User: What chemical problem does this site on Methyltransferase type 11 from Ruminococcus pose for a minibinder?

Expert: A binder has to cover a helix bearing both greasy and positively charged side chains, while meeting the polar groups of neighboring loops. All structures and outcomes here are computed, not measured in experiments.

User: These are the sequences.

Target: MNLMFFEYVKNALNRRKESNEHYAAARQFIKAPIGGRLLDIGIGSDTMLQKLSDKPLDLYGIDISPSDRSRSIDEIALMGQADIEELPYFDNFFDCVTTLYTPPLWKDKKAALCEILRVLKTDGRFVCVFTFDSDTGLGTPPRDLREKARAAGFRNVAVKILRTEGSYLLTGDKPC

Starting binder: MPTLREAIEQILEEYAGFDGEEFLYAAALSREFIENHVPAGELDELGEEEREAAHRAVDEAVEKYRRRR

This is the structural model for those sequences.
């Protein structure tokens, strides 16, 4: 148990540190018009937003890391804070939503996917990079996330295996 | 062999000296492990008391981290 815990946490952090490939992969699947709105859902970092700063997009960021309900969020004031199951945006607001490595923070994966779908415009695209360790069964199984995305209402749901072992990219589109 | 609580305390202390993104991600992974630690085909080896202690260890580590930042 405890060896498996150390391996899980350290392997997931290592996969995240191989970020240039994963950010490049996510970037390749972004679909938005010039001036379109893109939301990146992250964990206390604007790294994806920085890597998209050369694109002609209106960039938004939100931090869904575990929050203290109290007054100690000063260092994350550069990004908005929210639970992924209750995003502070109107329906049909974004052309694209990206998120890398956040599924461990989703309290209810179907509810999170439904909320992402809600804030997307019709034909809007969701791009998610996530991990799964088939040896231990820990992380987010790709088949499970695909099925939940379809159940939430995404179409064209596809999963790509990334070069880094145990890393995956899911895309899906909001139906018309 | 450390308990899950002790393993969590150890790993989160290790990452407390790093940037906040790594620490908060490690905390999130720890919570996910506590909730989903039972491998397929094995009995749940984590009793309710140990699970609660493990969750408390994560919460305390996050609280300490935010007070220092």
């Amino acid at each position: 148990m405890n060896l498996m815990f150390f391996e899980y946490v350290k392997n997931a952090l290592n996969r995240r540190k191989e970020s240039n490939e994963h950010y490049a992969a996510a970037r390749q699947f972004i679909k938005a018009p010039i001036g379109g709105r893109l939301l990146d859902i992250g964990i206390g970092s604007d790294t994806m937003l920085q890597k998209l700063s050369d694109k002609p997009l209106d960039l938004y960021g939100i931090d869904i890391s575990p929050s203290d309900r109290s007054r100690s969020i000063d260092e994350i004031a550069l990004m908005g804070q929210a639970d992924i199951e209750e995003l502070p945006y109107f329906d049909n607001f974004f052309d694209c939503v990206t998120t890398l490595y956040t599924p461990p923070l989703w309290k209810d994966k179907k509810a999170a996917l439904c909320e992402i779908l809600r804030v997307l415009k019709t034909d809007g695209r969701f791009v998610c990079v996530f991990t799964f360790d088939s040896d231990t069964g820990l992380g987010t199984p790709p088949r499970d996330l695909r099925e939940k995305a379809r159940a939430a209402g995404f179409r064209n749901v596809a999963v790509k295996i990334l070069r880094t072992e145990g890393s995956y990219l899911l895309t899906g589109d909001k139906p018309c | 062999m450390p308990t899950l609580r002790e393993a969590i305390e150890q790993i989160l202390e290790e990452y407390a000296g790093f940037d906040g993104e790594e620490f908060l991600y490690a905390a999130a992974l720890s919570r996910e492990f506590i909730e989903n630690h039972v491998p397929a085909g094995e009995l749940d080896e984590l009793g309710e008391e140990e699970r609660e202690a493990a969750h408390r260890a994560v919460d305390e580590a996050v609280e300490k981290y935010r007070r220092r930042r």

The first step is F33L. Binder Phe33, in helix 2, touches target Met1, Met4, Phe5, Tyr8 and Leu138. What happens?

Expert: The variant ranks far lower, with no reliable placement on the target. Leucine is also hydrophobic, but probably cannot fill this patch as a broad, flat ring does.

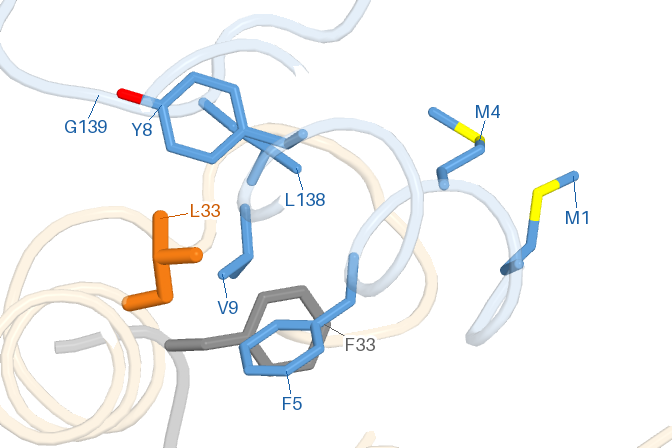
F33L near target Phe5, Tyr8 and Leu138, with the old side chain gray, the new orange and target residues blue. Each close-up shows one of several predicted models, with close polar atoms joined by dashes; some don't hold up in repeat predictions, and the text doesn't count them.

User: What about A7G+E22I+E32K? Binder Ala7 meets target Asn2, Phe5 and Phe6, Glu22 pairs with target Lys17, and Glu32 hydrogen-bonds to target Tyr8.

Expert: It is a much poorer predicted binder, and its position is uncertain. Glycine may loosen helix 1, and losing two acids may hurt, but these effects cannot be separated.

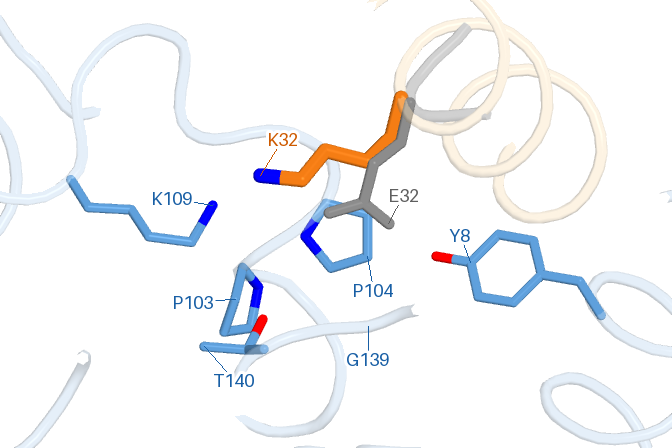
E32K, laid onto the earlier pose, near target Tyr8 and Pro104.

User: And R31K+E32Q? Binder Arg31 rests against target Pro66, and Glu32 meets target Tyr8 and Pro104.

Expert: The pair is predicted to destabilize the complex greatly, leaving no dependable model. Glutamine can still hydrogen-bond, so Glu32's charge may matter, though losing arginine could also be responsible.

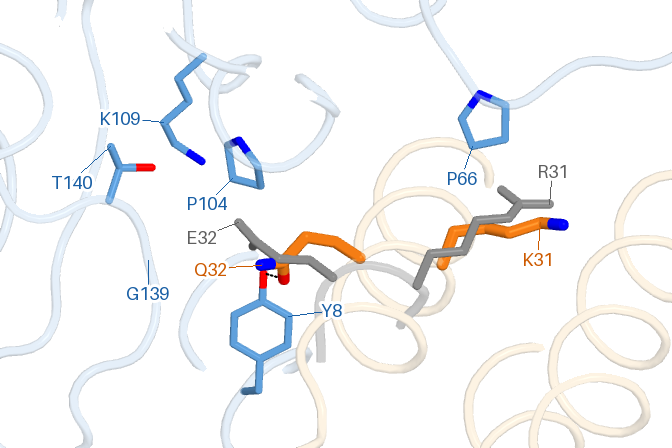
R31K+E32Q near target Tyr8, Pro66 and Pro104.

User: Consider I8W+E14L+E21K+R69Q. Binder Ile8 touches target Phe5, Glu14 and Glu21 form salt bridges with target Lys10 and Arg16, and Arg69 grazes target Glu75.

Expert: This ranks far lower, without a trustworthy pose. Both bridging acids are gone, and the new lysine would probably repel the target's Arg16. Tryptophan may also crowd the interface.

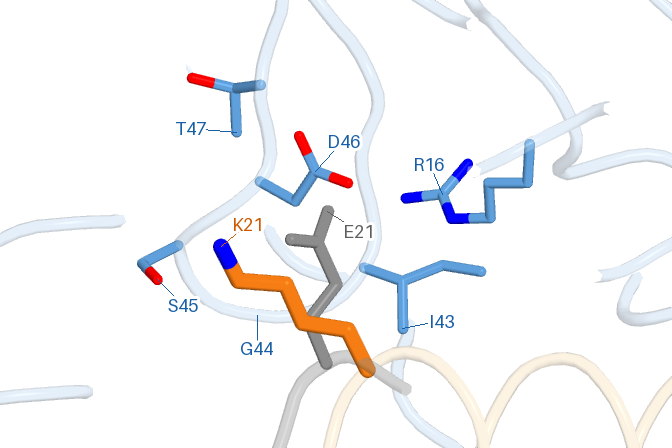
E21K near target Arg16 and Ser45.

User: How does F18S+E21D+L24Y fare? Binder Phe18, in a loop, has no lasting contact. In helix 2, Glu21 engages target Arg16 and Ser45, and Leu24 touches target Ser65.

Expert: It is a better predicted binder and becomes the current lead. Binder Asp21 keeps the salt bridge and hydrogen-bonds to both the side chain and backbone of target Ser45. Tyr24 extends to target Pro66, while Ser18 makes no steady contact. The shorter acid and broader ring plausibly suit these loops, though neither is tested alone.

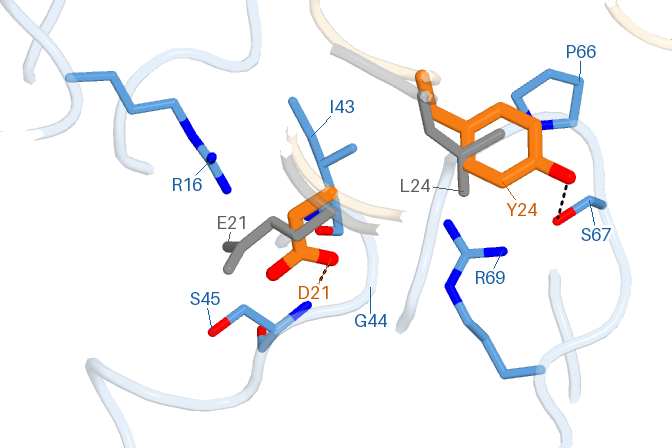
E21D+L24Y near target Arg16, Ser45 and Pro66.

User: What of Q10I+D19L+Y24V+F33I? Binder Gln10 touches target Phe6, Asp19 has no steady partner, Tyr24 covers target Ser65 and Pro66, and Phe33 occupies its hydrophobic patch.

Expert: The combination ranks lower. Binder Val24 loses target Pro66, Ile33 loses target Met1 and Met4, and Glu32 switches its hydrogen bond from target Tyr8 to Thr140. Trading two rings for smaller side chains likely leaves too little surface covered.

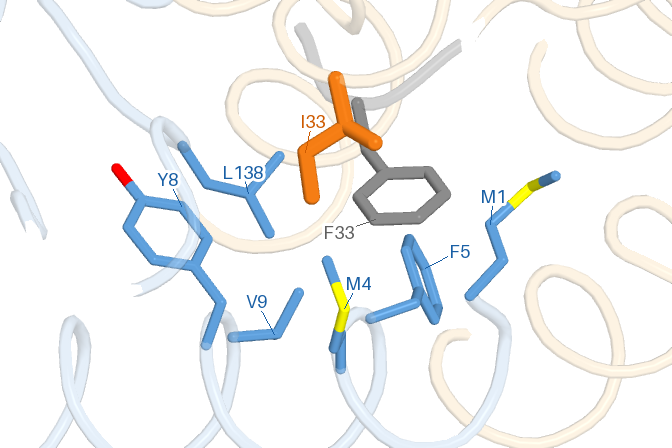
F33I near target Met1, Met4, Phe5 and Tyr8.

User: Take Y25S+L29F+H37F, all in helix 2. Binder Tyr25 touches target Ala12, Leu13, Arg16, Ile43 and Tyr101. Leu29 meets target Tyr8, Val9, Ala12 and Pro104, and His37 brushes target Leu138.

Expert: Predicted binding is much poorer, and no convincing arrangement emerges. Serine would vacate the space tyrosine fills between the target's helix and loops, while Phe29 may overcrowd its own spot.

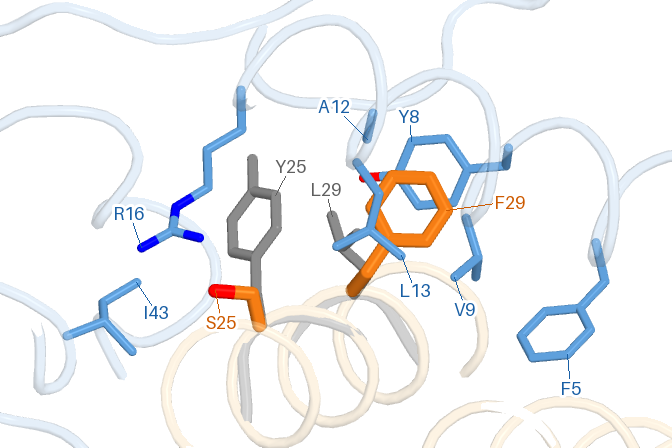
Y25S+L29F, laid onto the earlier pose, near target Tyr8, Ala12 and Arg16.

User: What does D21F do alone? Binder Asp21 pairs with target Arg16 and hydrogen-bonds to target Ser45.

Expert: It is predicted to destabilize the complex. The ring lies against target Arg16, Ile43 and Tyr101, but the polar bonds vanish, and binder Tyr25 loses target Arg16 and Ile43. Hydrophobic contact apparently cannot replace an acid here.

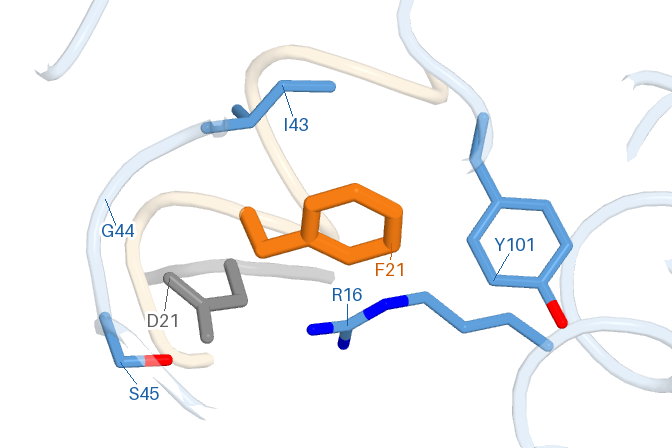
D21F near target Arg16, Ile43, Ser45 and Tyr101.

User: And P2M+I11L+R66K+R69Q? Binder Pro2 makes a backbone hydrogen bond to target Asn2, and Ile11 touches target Phe5, Phe6, Val9 and Lys10. Arg66 meets target Ser67, while Arg69 now has no steady partner.

Expert: This ranks higher and takes over as the current lead. Binder Met2 keeps the hydrogen bond and adds target Phe6, which Gln10 releases. Leu11 retains the same partners, Lys66 only skims the target, and Gln69 stays free. Methionine's packing and leucine's preference for helices may both contribute.

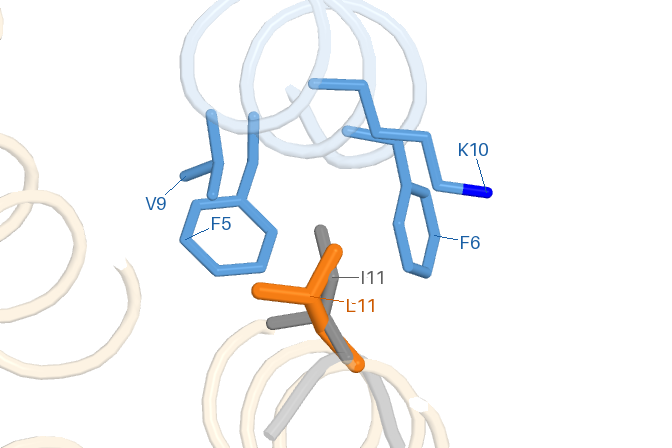
I11L near target Phe5, Phe6, Val9 and Lys10.

User: What about N36S+D44A? Neither binder residue, in helix 2 and the following loop, has a lasting target contact.

Expert: The result is a better predicted binder, so both changes are kept. Binder Ser36 lightly brushes target Leu138, Ala44 remains unpartnered, and Lys66 settles against target Pro66. These small shifts do not clearly explain the gain.

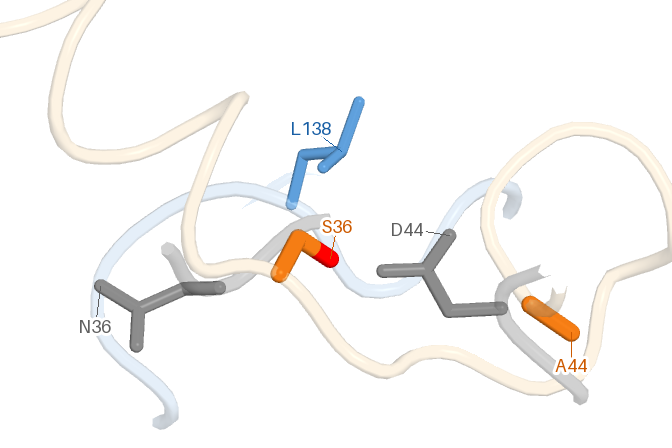
N36S+D44A, with target Leu138.

User: Consider I8V+E22R+Y24M+E32G. Binder Ile8 touches target Phe5, Glu22 pairs with target Lys17, Tyr24 spans target Ser65 to Ser67, and Glu32 hydrogen-bonds to target Tyr8.

Expert: It ranks far lower. Binder Val8 still reaches target Phe5, but Arg22 puts a positive charge near target Lys17. Met24 and Gly32 hardly engage, and the hydrogen bond disappears. Repulsion and lost contact probably add up.

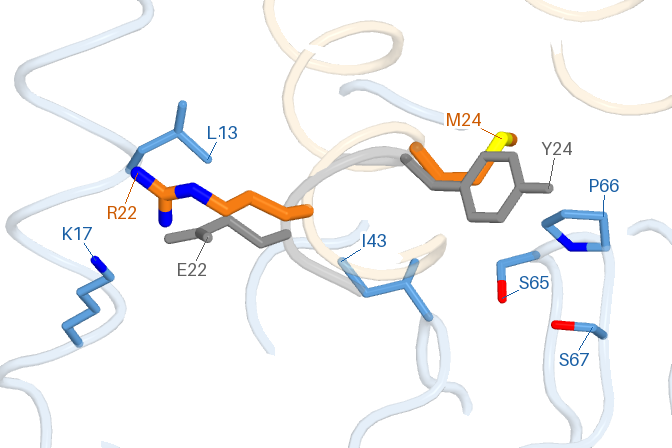
E22R+Y24M near target Lys17, Ser65 and Pro66.

User: And L11P? Binder Leu11, within helix 1, sits against target Phe5, Phe6 and Val9.

Expert: This change is predicted to destabilize the complex severely, with no credible pose. Proline lacks the backbone NH that a helix needs, so it likely distorts helix 1 as well as shrinking the contact.

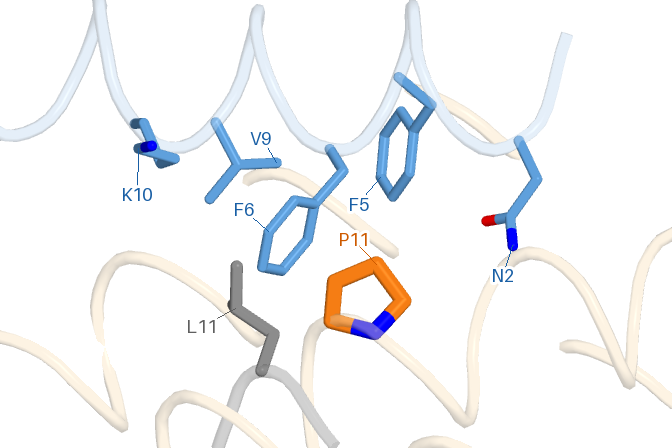
L11P near target Phe5, Phe6 and Val9.

User: How about L4Y+A7S+A28F+E42F? Binder Leu4 touches target Met1 and Phe5, Ala7 target Asn2, Phe5 and Phe6, and Ala28 target Pro104 and Leu105. Glu42 grazes target Met4.

Expert: That makes a far poorer predicted binder, which cannot be placed reliably. Alanines allow close approach, so a ring at 28 may clash and a hydroxyl at 7 may suit its aromatic neighbors badly. No single cause is isolated.

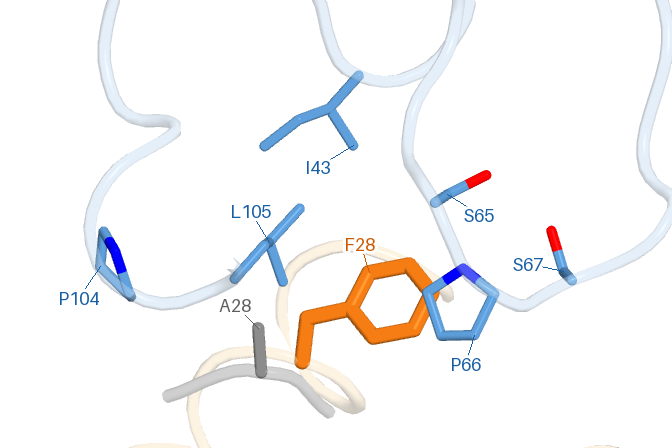
A28F near target Pro104 and Leu105.

User: What does V38S do? Binder Val38, in the loop after helix 2, touches target Gly137.

Expert: It is predicted to stabilize the complex and joins the current lead. Binder Ser38 has no steady contact itself, but His37 and Glu45 gain target Met1, and Leu43 gains target Leu138. A small polar residue may let the loop settle differently.

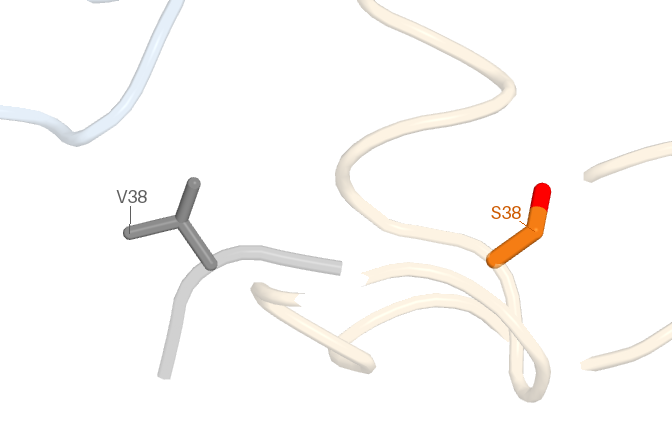
V38S, with the old binder laid onto the new pose and no target residue close enough to draw.

User: And I8V+H55L? Binder Ile8 touches target Phe5, while His55, in helix 3, has no steady partner.

Expert: The ranking is essentially unchanged, and the current lead stays. Binder Val8 keeps the contact, and Leu55 makes none. Ala26 gains target Leu13 as Glu45 loses target Met1, possibly an even trade.

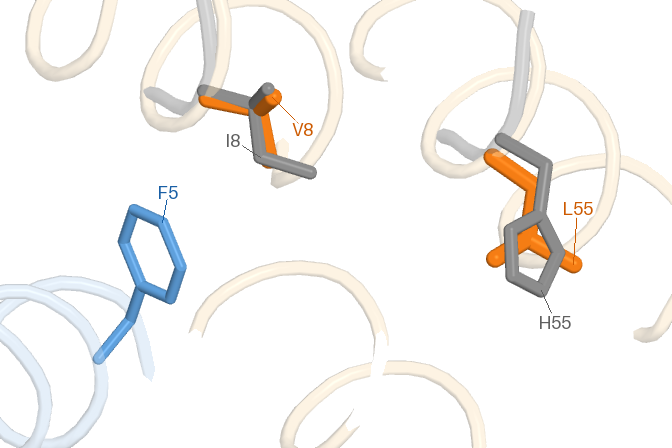
I8V+H55L, with target Phe5.

User: What about I8V+E49D+A61Q? Binder Ile8 meets target Phe5, and Glu49 and Ala61, in helix 3, have no lasting contacts.

Expert: This one ranks lower. Binder Val8 still meets target Phe5, and the other two remain unpartnered. Gln10 regains target Phe6, while Leu43 loses target Leu138. The contacts offer no clear cause.

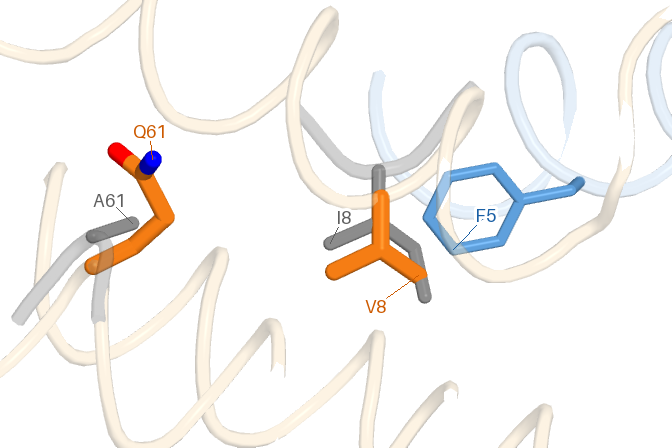
I8V+A61Q, with target Phe5.

User: Take E22L+L29F+F33Y+L43I. Binder Glu22 pairs with target Lys17, Leu29 and Phe33 flank target Tyr8, and Leu43 touches target Leu138.

Expert: It is a much poorer predicted binder. Binder Leu22 and Phe29 both reach target Leu13, and Ile43 adds target Thr136 and Gly137, but the salt bridge is gone and Tyr33 loses target Met1. The added contacts apparently cannot offset those losses or possible crowding.

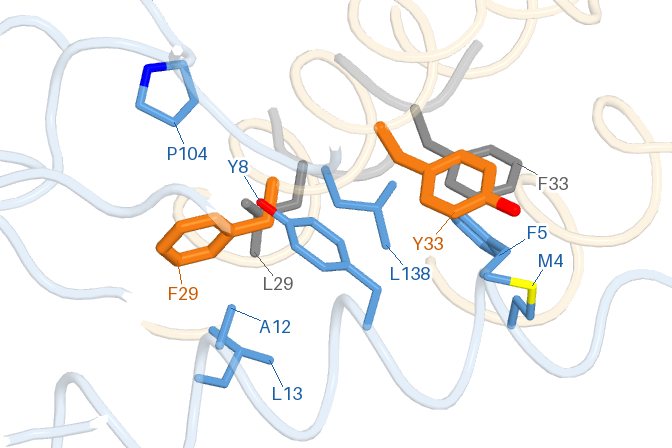
L29F+F33Y near target Phe5, Tyr8, Leu13 and Leu138.

User: And I8V+E49D? Again, binder Ile8 touches target Phe5 and Glu49 has no steady partner.

Expert: The pair ranks lower, so the earlier drop does not require A61Q. Binder Val8 keeps its contact, but Asp21 loses packing against target Ser45 and Leu43 loses target Leu138. Aspartate may weaken helix 3, although valine could carry a cost that H55L masked.

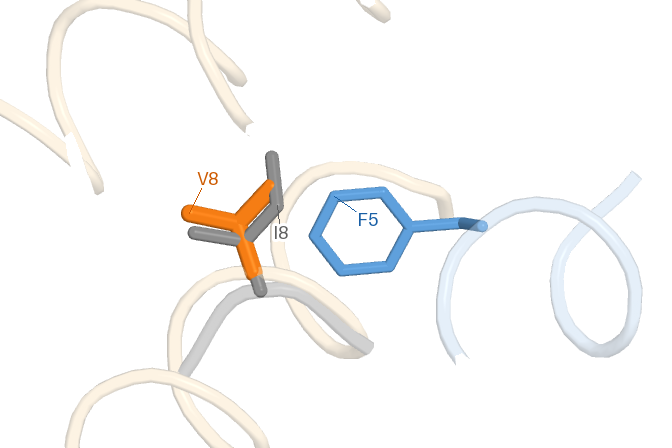
I8V, with target Phe5.

User: Which design is best overall?

Expert: The current lead, reached with V38S, ranks far higher than the start and has a confidently predicted interface. It carries P2M+I11L+F18S+E21D+L24Y+N36S+V38S+D44A+R66K+R69Q.

Final binder: MMTLREAIEQLLEEYAGSDGDEFYYAAALSREFIESHSPAGELAELGEEEREAAHRAVDEAVEKYKRRQ

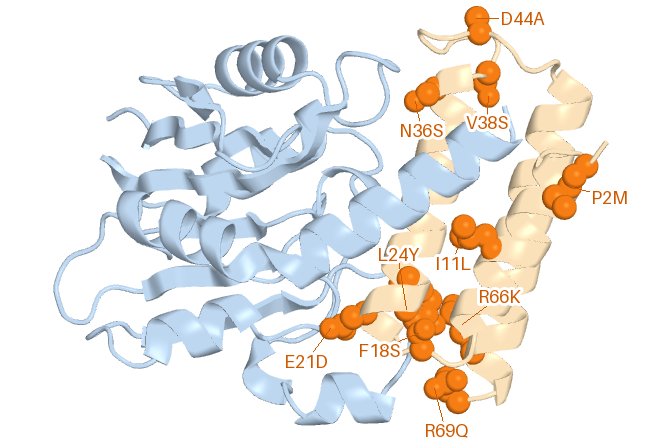
The final complex, with the target pale blue, the binder pale orange and side chains that differ from the start as orange spheres.

User: What does this target want from a binder?

Expert: The predictions favor a closely fitted hydrophobic face over target Phe5, Phe6, Tyr8 and Val9, supplied by binder Ala7, Leu11, Leu29 and Phe33. They favor tyrosines at binder positions 24 and 25 against the target's loops, and a small Ala28 beside target Pro104.

Around that face they favor acids: binder Asp21 near target Arg16 and Ser45, although the final model retains the Ser45 backbone bond without the salt bridge, Glu14 and Glu22 opposite target Lys10 and Lys17, and Glu32 at target Tyr8. Serine suits binder loop position 38.

The evidence is firmest at binder positions 11, 21, 33 and 38, which were changed alone. The predictions argue against proline within helix 1, replacing Phe33 or putting a greasy ring at 21, and more tentatively against enlarging Ala28 or Leu29 or facing the target's basic residues with positive charge.